The chemical problem at this site was to cover a stretch of helix where hydrocarbon side chains lay among polar and charged ones, without stranding a polar group away from water. The target was a Ner winged helix-turn-helix DNA-binding domain-containing protein from Acetobacteraceae, and the binder was a 124-residue nanobody. Every structure and binding change here was computed rather than measured.

Target sequence: MSESSNPRQPSRKLTEHEAVIIINRIKGREFQNRIAADFDVNPGRISDIKMGRLYPHLPRPPHWTWPKKTD

Starting nanobody: EVQLLESGGGEVQPGGSLRLSCAASGFTVSTADMSWYRQAPGKQREWVSTIFSDGDTHYAESVKGRFTISRDNAKNTLYLQMSSLRAEDTAVYYCARFTFIRRGGGPYRASFVWGQGTLVTVKP

The two are predicted to dock like this:
């Protein structure tokens, strides 16, 4: 079972330019797990970019950060 | 072969404006993702702005509201309109085309083609 004990390193830091690219790919409807694999980061990092927890100054579609309920 | 040639750099007073150009050959600007970077003496190359193939534009926080990236597809040329220039904007400005490639068994990596750069000097 060679994969069951693989010690993973923490996700690498994404640059501002990489964050811009990730935002663009999410707008293009690419799956976030695919994006995470392509950038070699865990999917939580992609979610952090999408929700503005990382690089909050970058513009994003407003509905990405809305609460789940809209009435 | 893919080539990028920047022009339009020069000396300018604080608060001034400049328009940088990047003539592209070997590919079509409208189908590419393209960026401007800059490098001040003794510093690492810094991302400035990106225009994606679909026309969407983005800016580093330090230049947002002062710089505008655009392209002229008929001339196959990328532009950076700079205004409200400051001393900290002094740098060599590079045009770049970027793609992301995956090397076998390794992480997905950015691949850049760079121009030679054009010097912008904002006088004190």
């Amino acid at each position: 079972m060679s994969e069951s004990s693989n010690p993973r390193q923490p996700s690498r830091k994404l640059t501002e330019h990489e964050a811009v690219i990730i935002i663009n790919r999410i707008k293009g409807r690419e799956f976030q797990n695919r994006i995470a694999a392509d950038f070699d980061v865990n999917p939580g990092r992609i979610s952090d970019i999408k929700m503005g927890r990382l690089y909050p100054h970058l513009p994003r579609p407003p509905h990405w950060t809305w609460p789940k309920k809209t009435d | 072969e893919v080539q990028l040639l920047e022009s339009g750099g020069g000396e300018v007073q604080p608060g001034g404006s400049l328009r940088l150009s990047c003539a592209a050959s070997g590919f079509t600007v409208s189908t590419a993702d393209m960026s401007w970077y800059r490098q001040a003496p003794g510093k690492q190359r810094e991302w400035v702005s990106t225009i994606f193939s679909d026309g969407d534009t983005h800016y580093a926080e330090s230049v947002k509201g002062r710089f505008t990236i655009s392209r002229d597809n008929a001339k196959n040329t990328l532009y950076l309109q700079m205004s409200s220039l400051r001393a900290e904007d002094t740098a060599v400005y590079y045009c770049a085309r970027f793609t992301f490639i995956r090397r076998g068994g390794g992480p997905y990596r950015a691949s850049f083609v760079w121009g030679q750069g054009t010097l912008v000097t904002v006088k004190p």

Numbering ran sequentially along each chain, not by an antibody scheme. Each round mutated the baseline, meaning the best nanobody up to that point.

In round 1, Tyr108→Leu in CDR3 appeared inconsequential for predicted binding. The tyrosine had rested against target Asp38 and Phe39. Leucine lost Phe39 but stayed against Asp38 and added a hydrogen bond between their backbones. The trade seemed to even out, and the baseline stood.

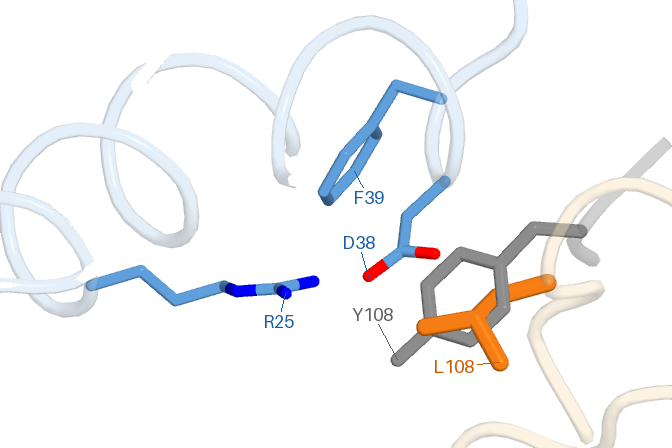
Tyr108→Leu beside target Arg25, Asp38 and Phe39, with the old side chain gray, the new one orange and target residues blue. Here and below, any dashes link polar atoms that lie close in one sampled model; the text follows the consensus of the predictions, so the two can differ.

Round 2 tried Ser35→Arg in CDR1, and versus the baseline this was predicted to be a far weaker binder. The serine had hydrogen-bonded to target His17. The variant could not be placed reliably, so it was only an inference that a long, positive side chain had no room beside that histidine.

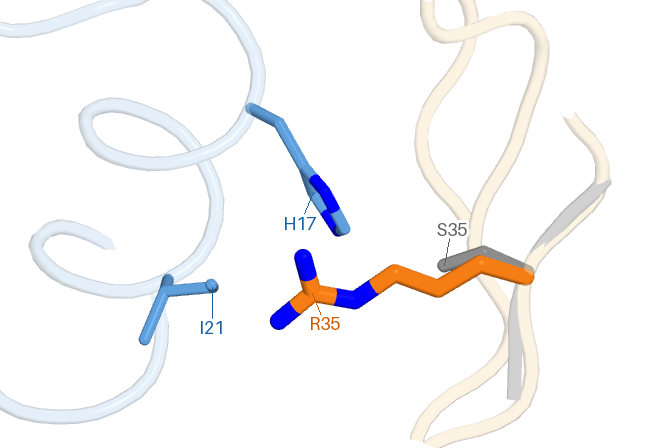
Ser35→Arg, laid onto the earlier design's pose, with target His17 and Ile21.

Were round 3's Phe52→Tyr adopted, the target was expected to be held far more weakly. This CDR2 ring had lain across target Val20, Ile21 and Asn24. An added hydroxyl might have been costly to bury there, but no dependable pose emerged to check that.

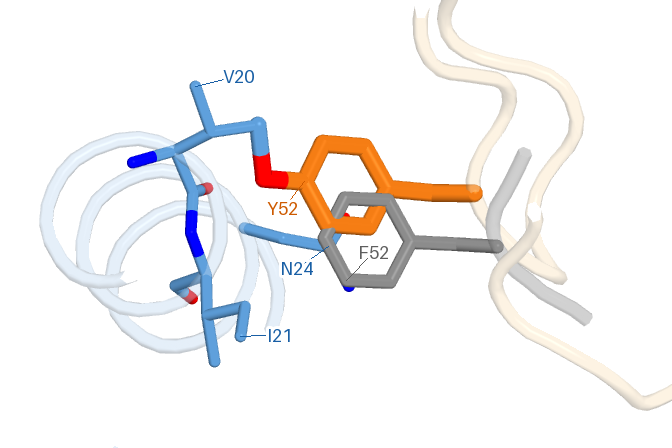
Phe52→Tyr with target Val20, Ile21 and Asn24.

In round 4, modelled binding after His58→Leu in CDR2 was worse than the baseline's. The histidine had touched target Val20, while the leucine's placement was uncertain. Evidently greater hydrophobicity alone was not enough, even next to a valine, and the flat ring shape may have mattered.

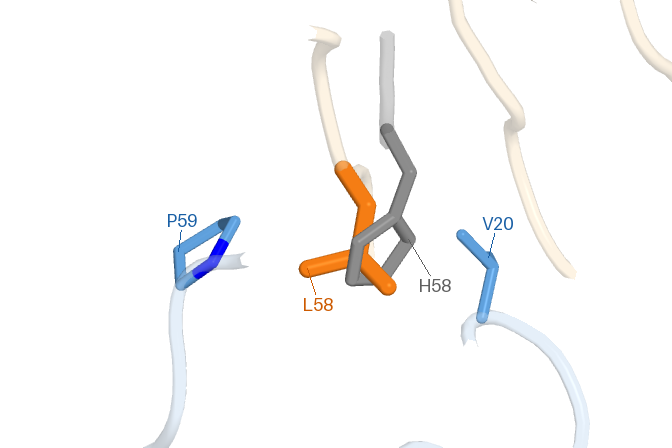
His58→Leu with target Val20 and Pro59.

Round 5 paired Arg102→Tyr with Phe112→Gly, both in CDR3, and the computed verdict was detrimental. Arg102 had formed a salt bridge with target Asp38, whereas Phe112 had no consistent target contact. The variant's binding mode was unresolved. Losing the charge could have hurt, as could loosening the loop with a glycine, and the two effects could not be separated.

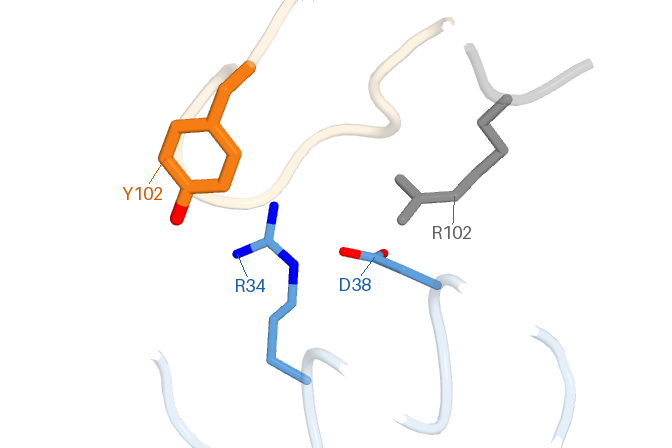
Arg102→Tyr, laid onto the earlier design's pose, with target Arg34 and Asp38.

In round 6, Phe52→Leu with Tyr108→Asp appeared detrimental to predicted binding. The pair removed one ring from target Val20, Ile21 and Asn24 and another from target Asp38 and Phe39. Poorer packing and repulsion between aspartates were both plausible, but without a trustworthy structure or either single mutant, neither could take the blame.

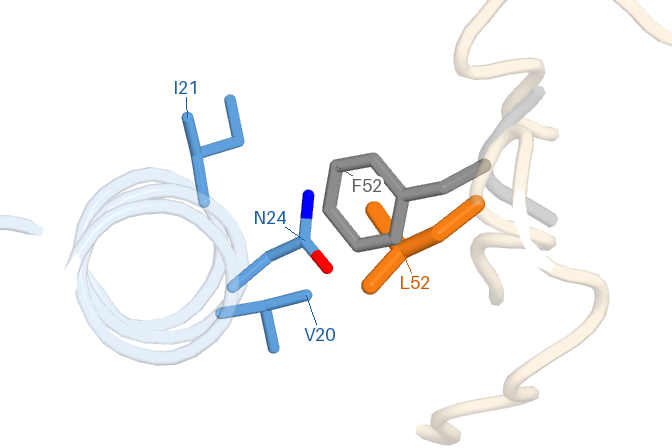
Phe52→Leu with target Val20, Ile21 and Asn24.

Round 7 combined Phe100→Leu and Tyr108→Leu in CDR3, and against the baseline this was predicted to be the stronger binder. Phe100 had touched target Ile21 and Phe39, and Leu100 kept only Ile21. Leu108 again lay against target Asp38 with a backbone-to-backbone hydrogen bond. Since Tyr108→Leu alone had been neutral, the gain pointed to Leu100, by itself or in combination. The contacts did not really explain it, though smaller side chains may have let the loop settle better. Both mutations were carried forward.

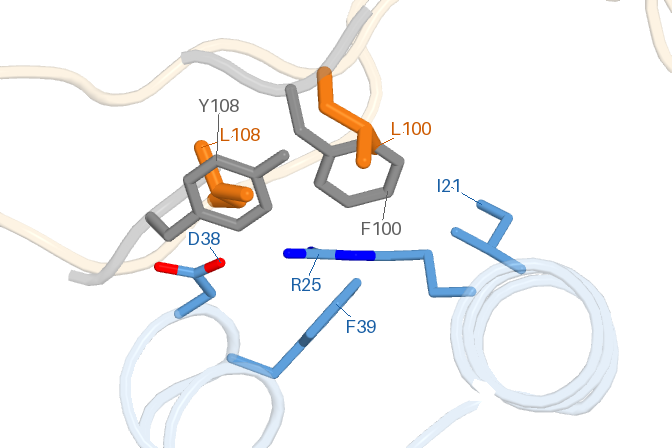
Tyr108→Leu and Phe100→Leu with target Ile21, Arg25, Asp38 and Phe39.

With round 8's His58→Phe in place, the target was expected to be held more tightly. Histidine had reached only target Val20, while phenylalanine also met Ile23 and Pro59. Given the poorer result with leucine, the likely requirement was a broad, flat, nonpolar face that could span the helix and the neighboring loop. Phe58 joined the baseline.

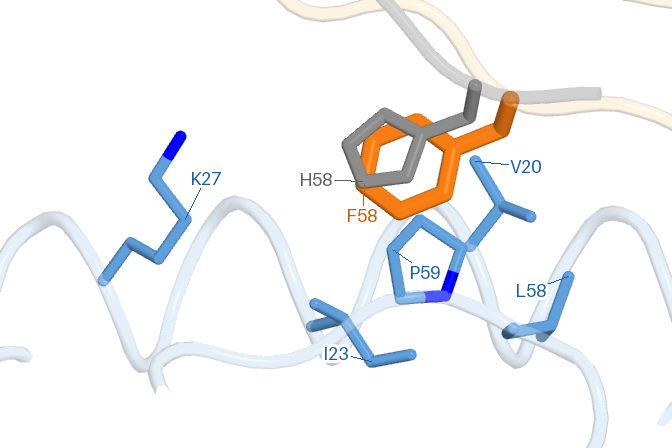
His58→Phe with target Val20, Ile23, Lys27, Leu58 and Pro59.

In round 9, computed binding after Leu108→Arg was better than the baseline's. Like leucine, arginine lay against target Asp38 and made a backbone hydrogen bond to it, but it also formed a salt bridge with target Glu30. That apparently outweighed its closeness to the positive target Arg25. Elsewhere, binder Pro107 gained contact with Asp38, and binder Phe52 lost target Ile21. Arginine suited the spot chemically, having a hydrocarbon stem for packing and a charged tip with long reach, and it was kept.

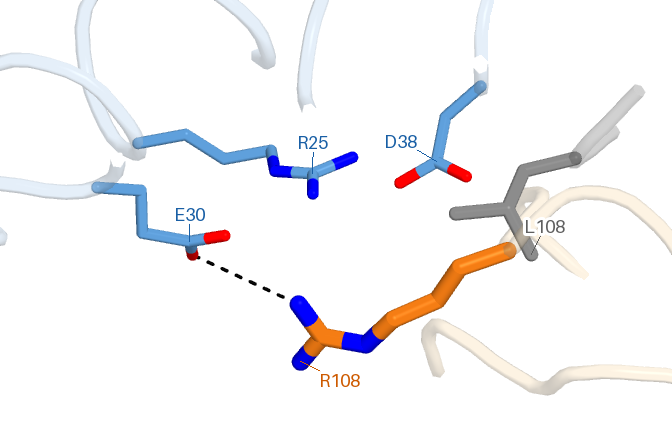
Leu108→Arg with target Arg25, Glu30 and Asp38.

Round 10 tested Ala110→Ile in CDR3, and the model's verdict was no real change. Alanine had only grazed target Ile21, and isoleucine made proper contact. Binder Thr50, Phe52 and Leu100 also gained packing, against target Val20, Ile21 and Phe39 respectively. However, Arg108 lost its salt bridge and backbone hydrogen bond, and Pro107 left target Asp38. The gains and losses seemed to cancel, so alanine stayed.

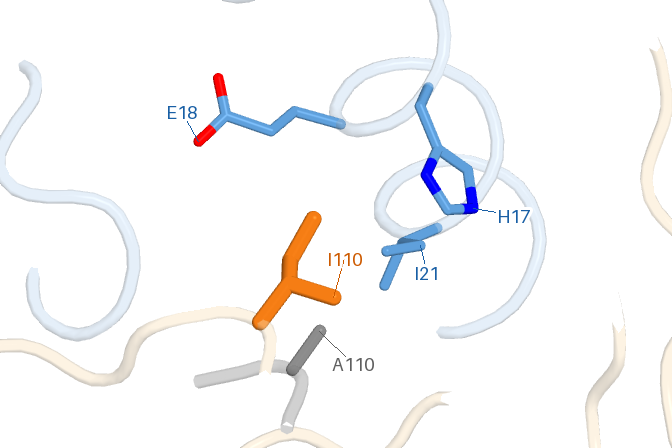
Ala110→Ile with target His17, Glu18 and Ile21.

In round 11, Asp54→Asn in CDR2 appeared immaterial to predicted binding. The aspartate had just brushed target Asn24 and Lys27, and asparagine brushed only Asn24. So peripheral a charge was probably contributing little, and the baseline was unchanged.

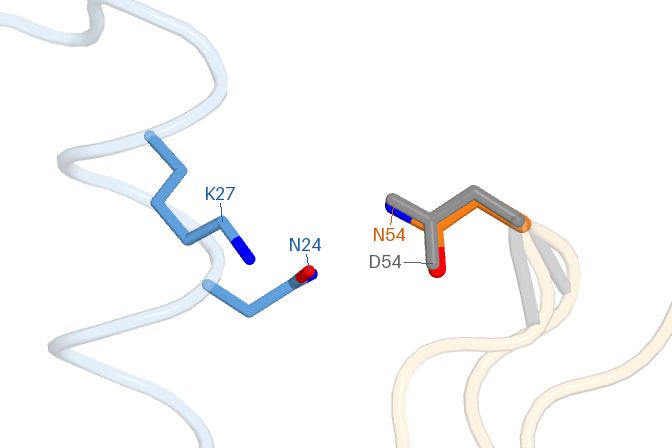
Asp54→Asn with target Asn24 and Lys27.

Versus the baseline, round 12's Ser35→Asp variant was predicted to be about as good a binder. Aspartate preserved the hydrogen bond to target His17 and added packing against it, but binder Thr50 lost its own hydrogen bond to that ring and binder Tyr37 lost its packing there. Meanwhile Thr50 gained target Val20, and Arg108 moved its salt bridge from target Glu30 to Asp38. Another short, polar side chain thus seemed acceptable, though serine was retained.

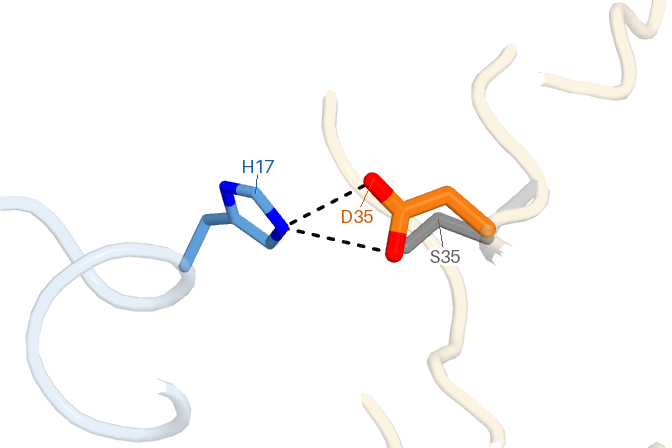
Ser35→Asp with target His17.

Had round 13's Asp56→Gly been applied, the model expected the target to be held about equally tightly. This CDR2 aspartate had formed a salt bridge with target Lys27, and glycine made no lasting contact. A salt bridge can barely repay the cost of pulling water off its charges, which may have been the case here. Asp56 remained.

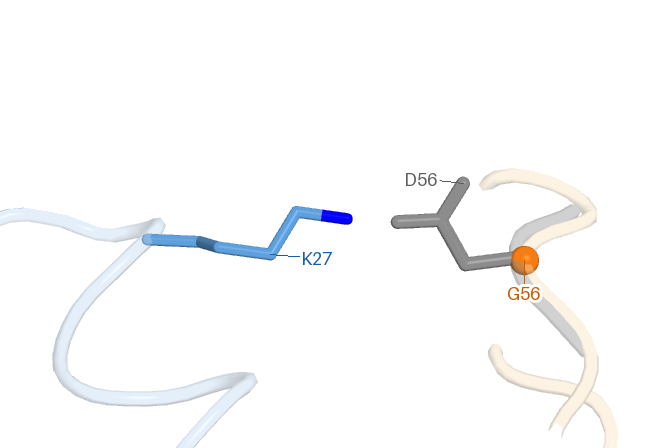
Asp56→Gly with target Lys27.

In round 14, predicted binding after Ser35→Gly was worse than the baseline's. The hydrogen bond to target His17 vanished, binder Phe98 came off that histidine, and Leu100 lost a contact it had by then with target Arg25. Arg108 also traded one positive neighbor, Arg25, for target Arg12. The serine hydroxyl probably helped seat the histidine for the residues around it, and glycine was not kept.

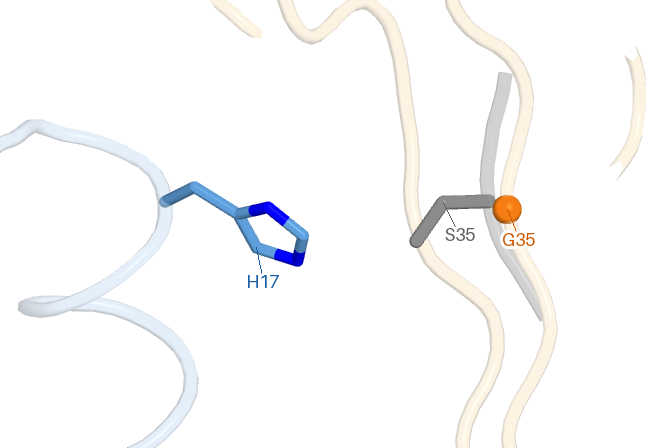
Ser35→Gly with target His17.

Round 15 put Phe52→Tyr on the updated baseline, and the computed verdict was strongly detrimental. Phenylalanine had been lying against target Val20 and Asn24, and the tyrosine variant once more had no reliable placement. The intervening gains had apparently not made the hydroxyl affordable, so Phe52 stayed.

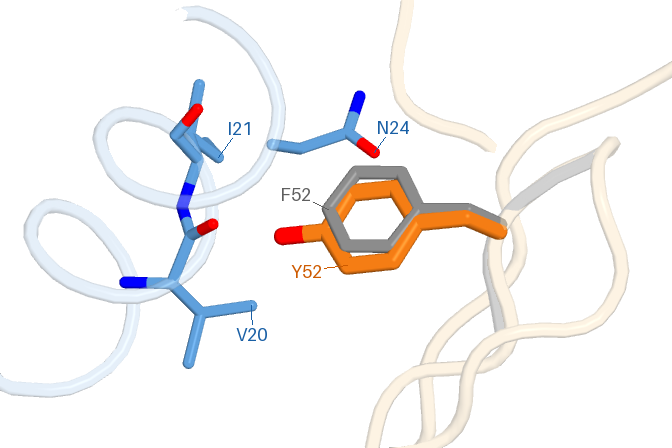
Phe52→Tyr, laid onto the earlier design's pose, with target Val20, Ile21 and Asn24.

In round 16, Ser35→Gln appeared harmful to modelled binding. Glutamine touched target His17 but did not hydrogen-bond to it. Farther away, Leu100 lost target Ile21 and Arg102 lost its salt bridge to target Asp38. Polarity alone seemed insufficient, perhaps because the longer chain overshot the position that serine and aspartate could reach. The mutation was dropped.

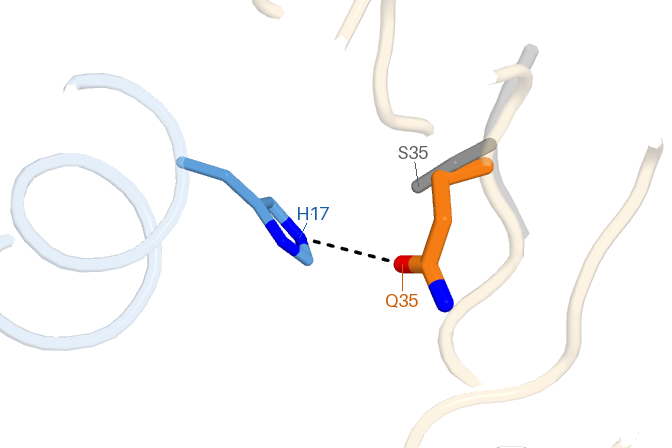
Ser35→Gln with target His17.

Round 17 combined Ser35→Met with Arg109→Lys in CDR3, and relative to the baseline this was predicted to be the weaker binder. Methionine replaced the hydrogen bond to target His17 with simple packing. Arg109 had sat near the like-charged target Arg12, whereas lysine had no steady partner. Binder Asp54 gained a salt bridge to target Lys27 and binder Phe58 reached target Leu58, but Phe98 left His17 and Arg102 lost its salt bridge. Earlier results made methionine the likelier cause, though it was not isolated. Neither mutation was kept.

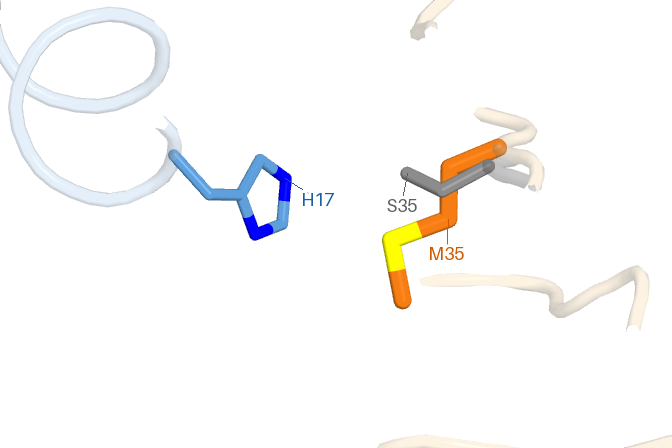
Ser35→Met with target His17.

Were round 18's Arg108→Asp adopted, the target was expected to be held more weakly. Aspartate kept none of arginine's contacts with target Glu30 and Asp38, and binder Arg102 and Pro107 lost their hold on Asp38 too. A short, negative side chain was presumably repelled by this acidic pair, disturbing the rest of the loop. Arginine stayed.

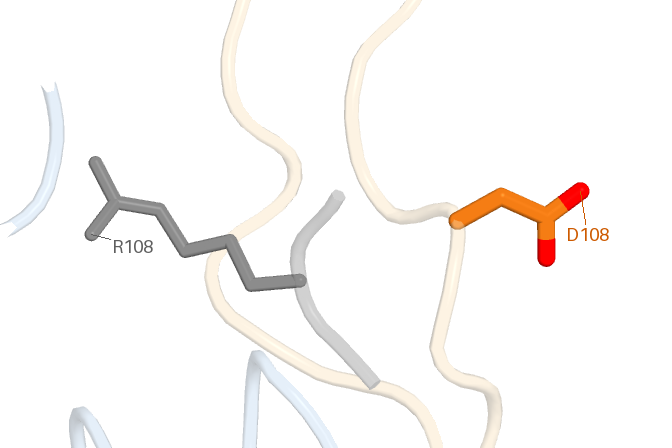
Arg108→Asp, with the old binder laid onto the new pose and no target residue close enough to be drawn.

In round 19, computed binding after Phe52→Tyr plus Arg108→Tyr was worse than the baseline's. Tyr52 could be placed this time, and it touched target Val20 and Asn24 just as phenylalanine had, so its own contacts did not explain the earlier penalties. Tyr108 rested on target Asp38 without arginine's salt bridge or backbone hydrogen bond, and binder Ser35 lost its hydrogen bond to target His17. Those polar losses may have accounted for the drop, but it could not be pinned on either mutation, and both were discarded.

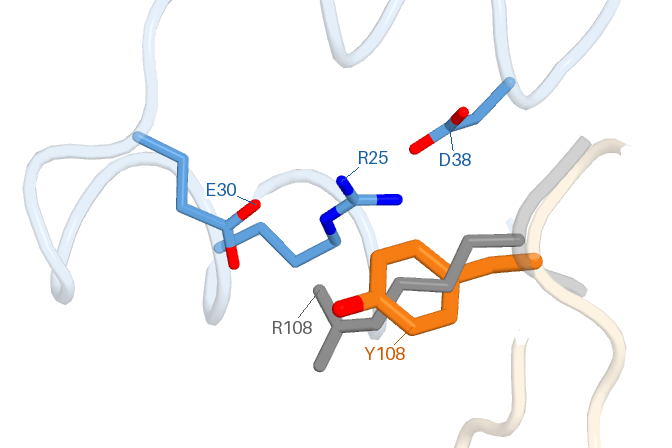
Arg108→Tyr with target Arg25, Glu30 and Asp38.

The best design overall was therefore the one from round 9, carrying His58→Phe, Phe100→Leu and Tyr108→Arg relative to the start. It was predicted to bind far better than the starting nanobody, with moderate confidence in the modelled interface.

Final nanobody: EVQLLESGGGEVQPGGSLRLSCAASGFTVSTADMSWYRQAPGKQREWVSTIFSDGDTFYAESVKGRFTISRDNAKNTLYLQMSSLRAEDTAVYYCARFTLIRRGGGPRRASFVWGQGTLVTVKP

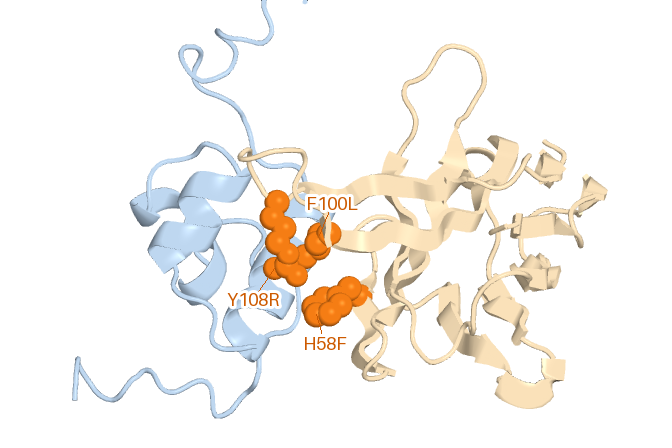
The whole final complex, with the target pale blue, the binder pale orange and the side chains that differ from the start as orange spheres.

Taken together, the predictions favored a binder that surrounded target His17, with hydrogen bonds from Ser35, Tyr37 and Thr50 and aromatic packing from Tyr37, Trp47, Phe98 and Phe112. Position 35 did best with a short hydrogen-bonding side chain, serine or aspartate. Over the target's nonpolar Val20, Ile21, Ile23 and Pro59, they favored phenylalanine at binder positions 52 and 58 and, in the combination tested, leucine at 100. Facing target Glu30 and Asp38, they favored arginine at 108, with Arg102 supplying another salt bridge. Binder positions 54, 56 and 110 each tolerated the one substitution tried.

What the predictions argued against was glycine or a long side chain at 35, tyrosine at 52, leucine at 58 and a negative charge at 108.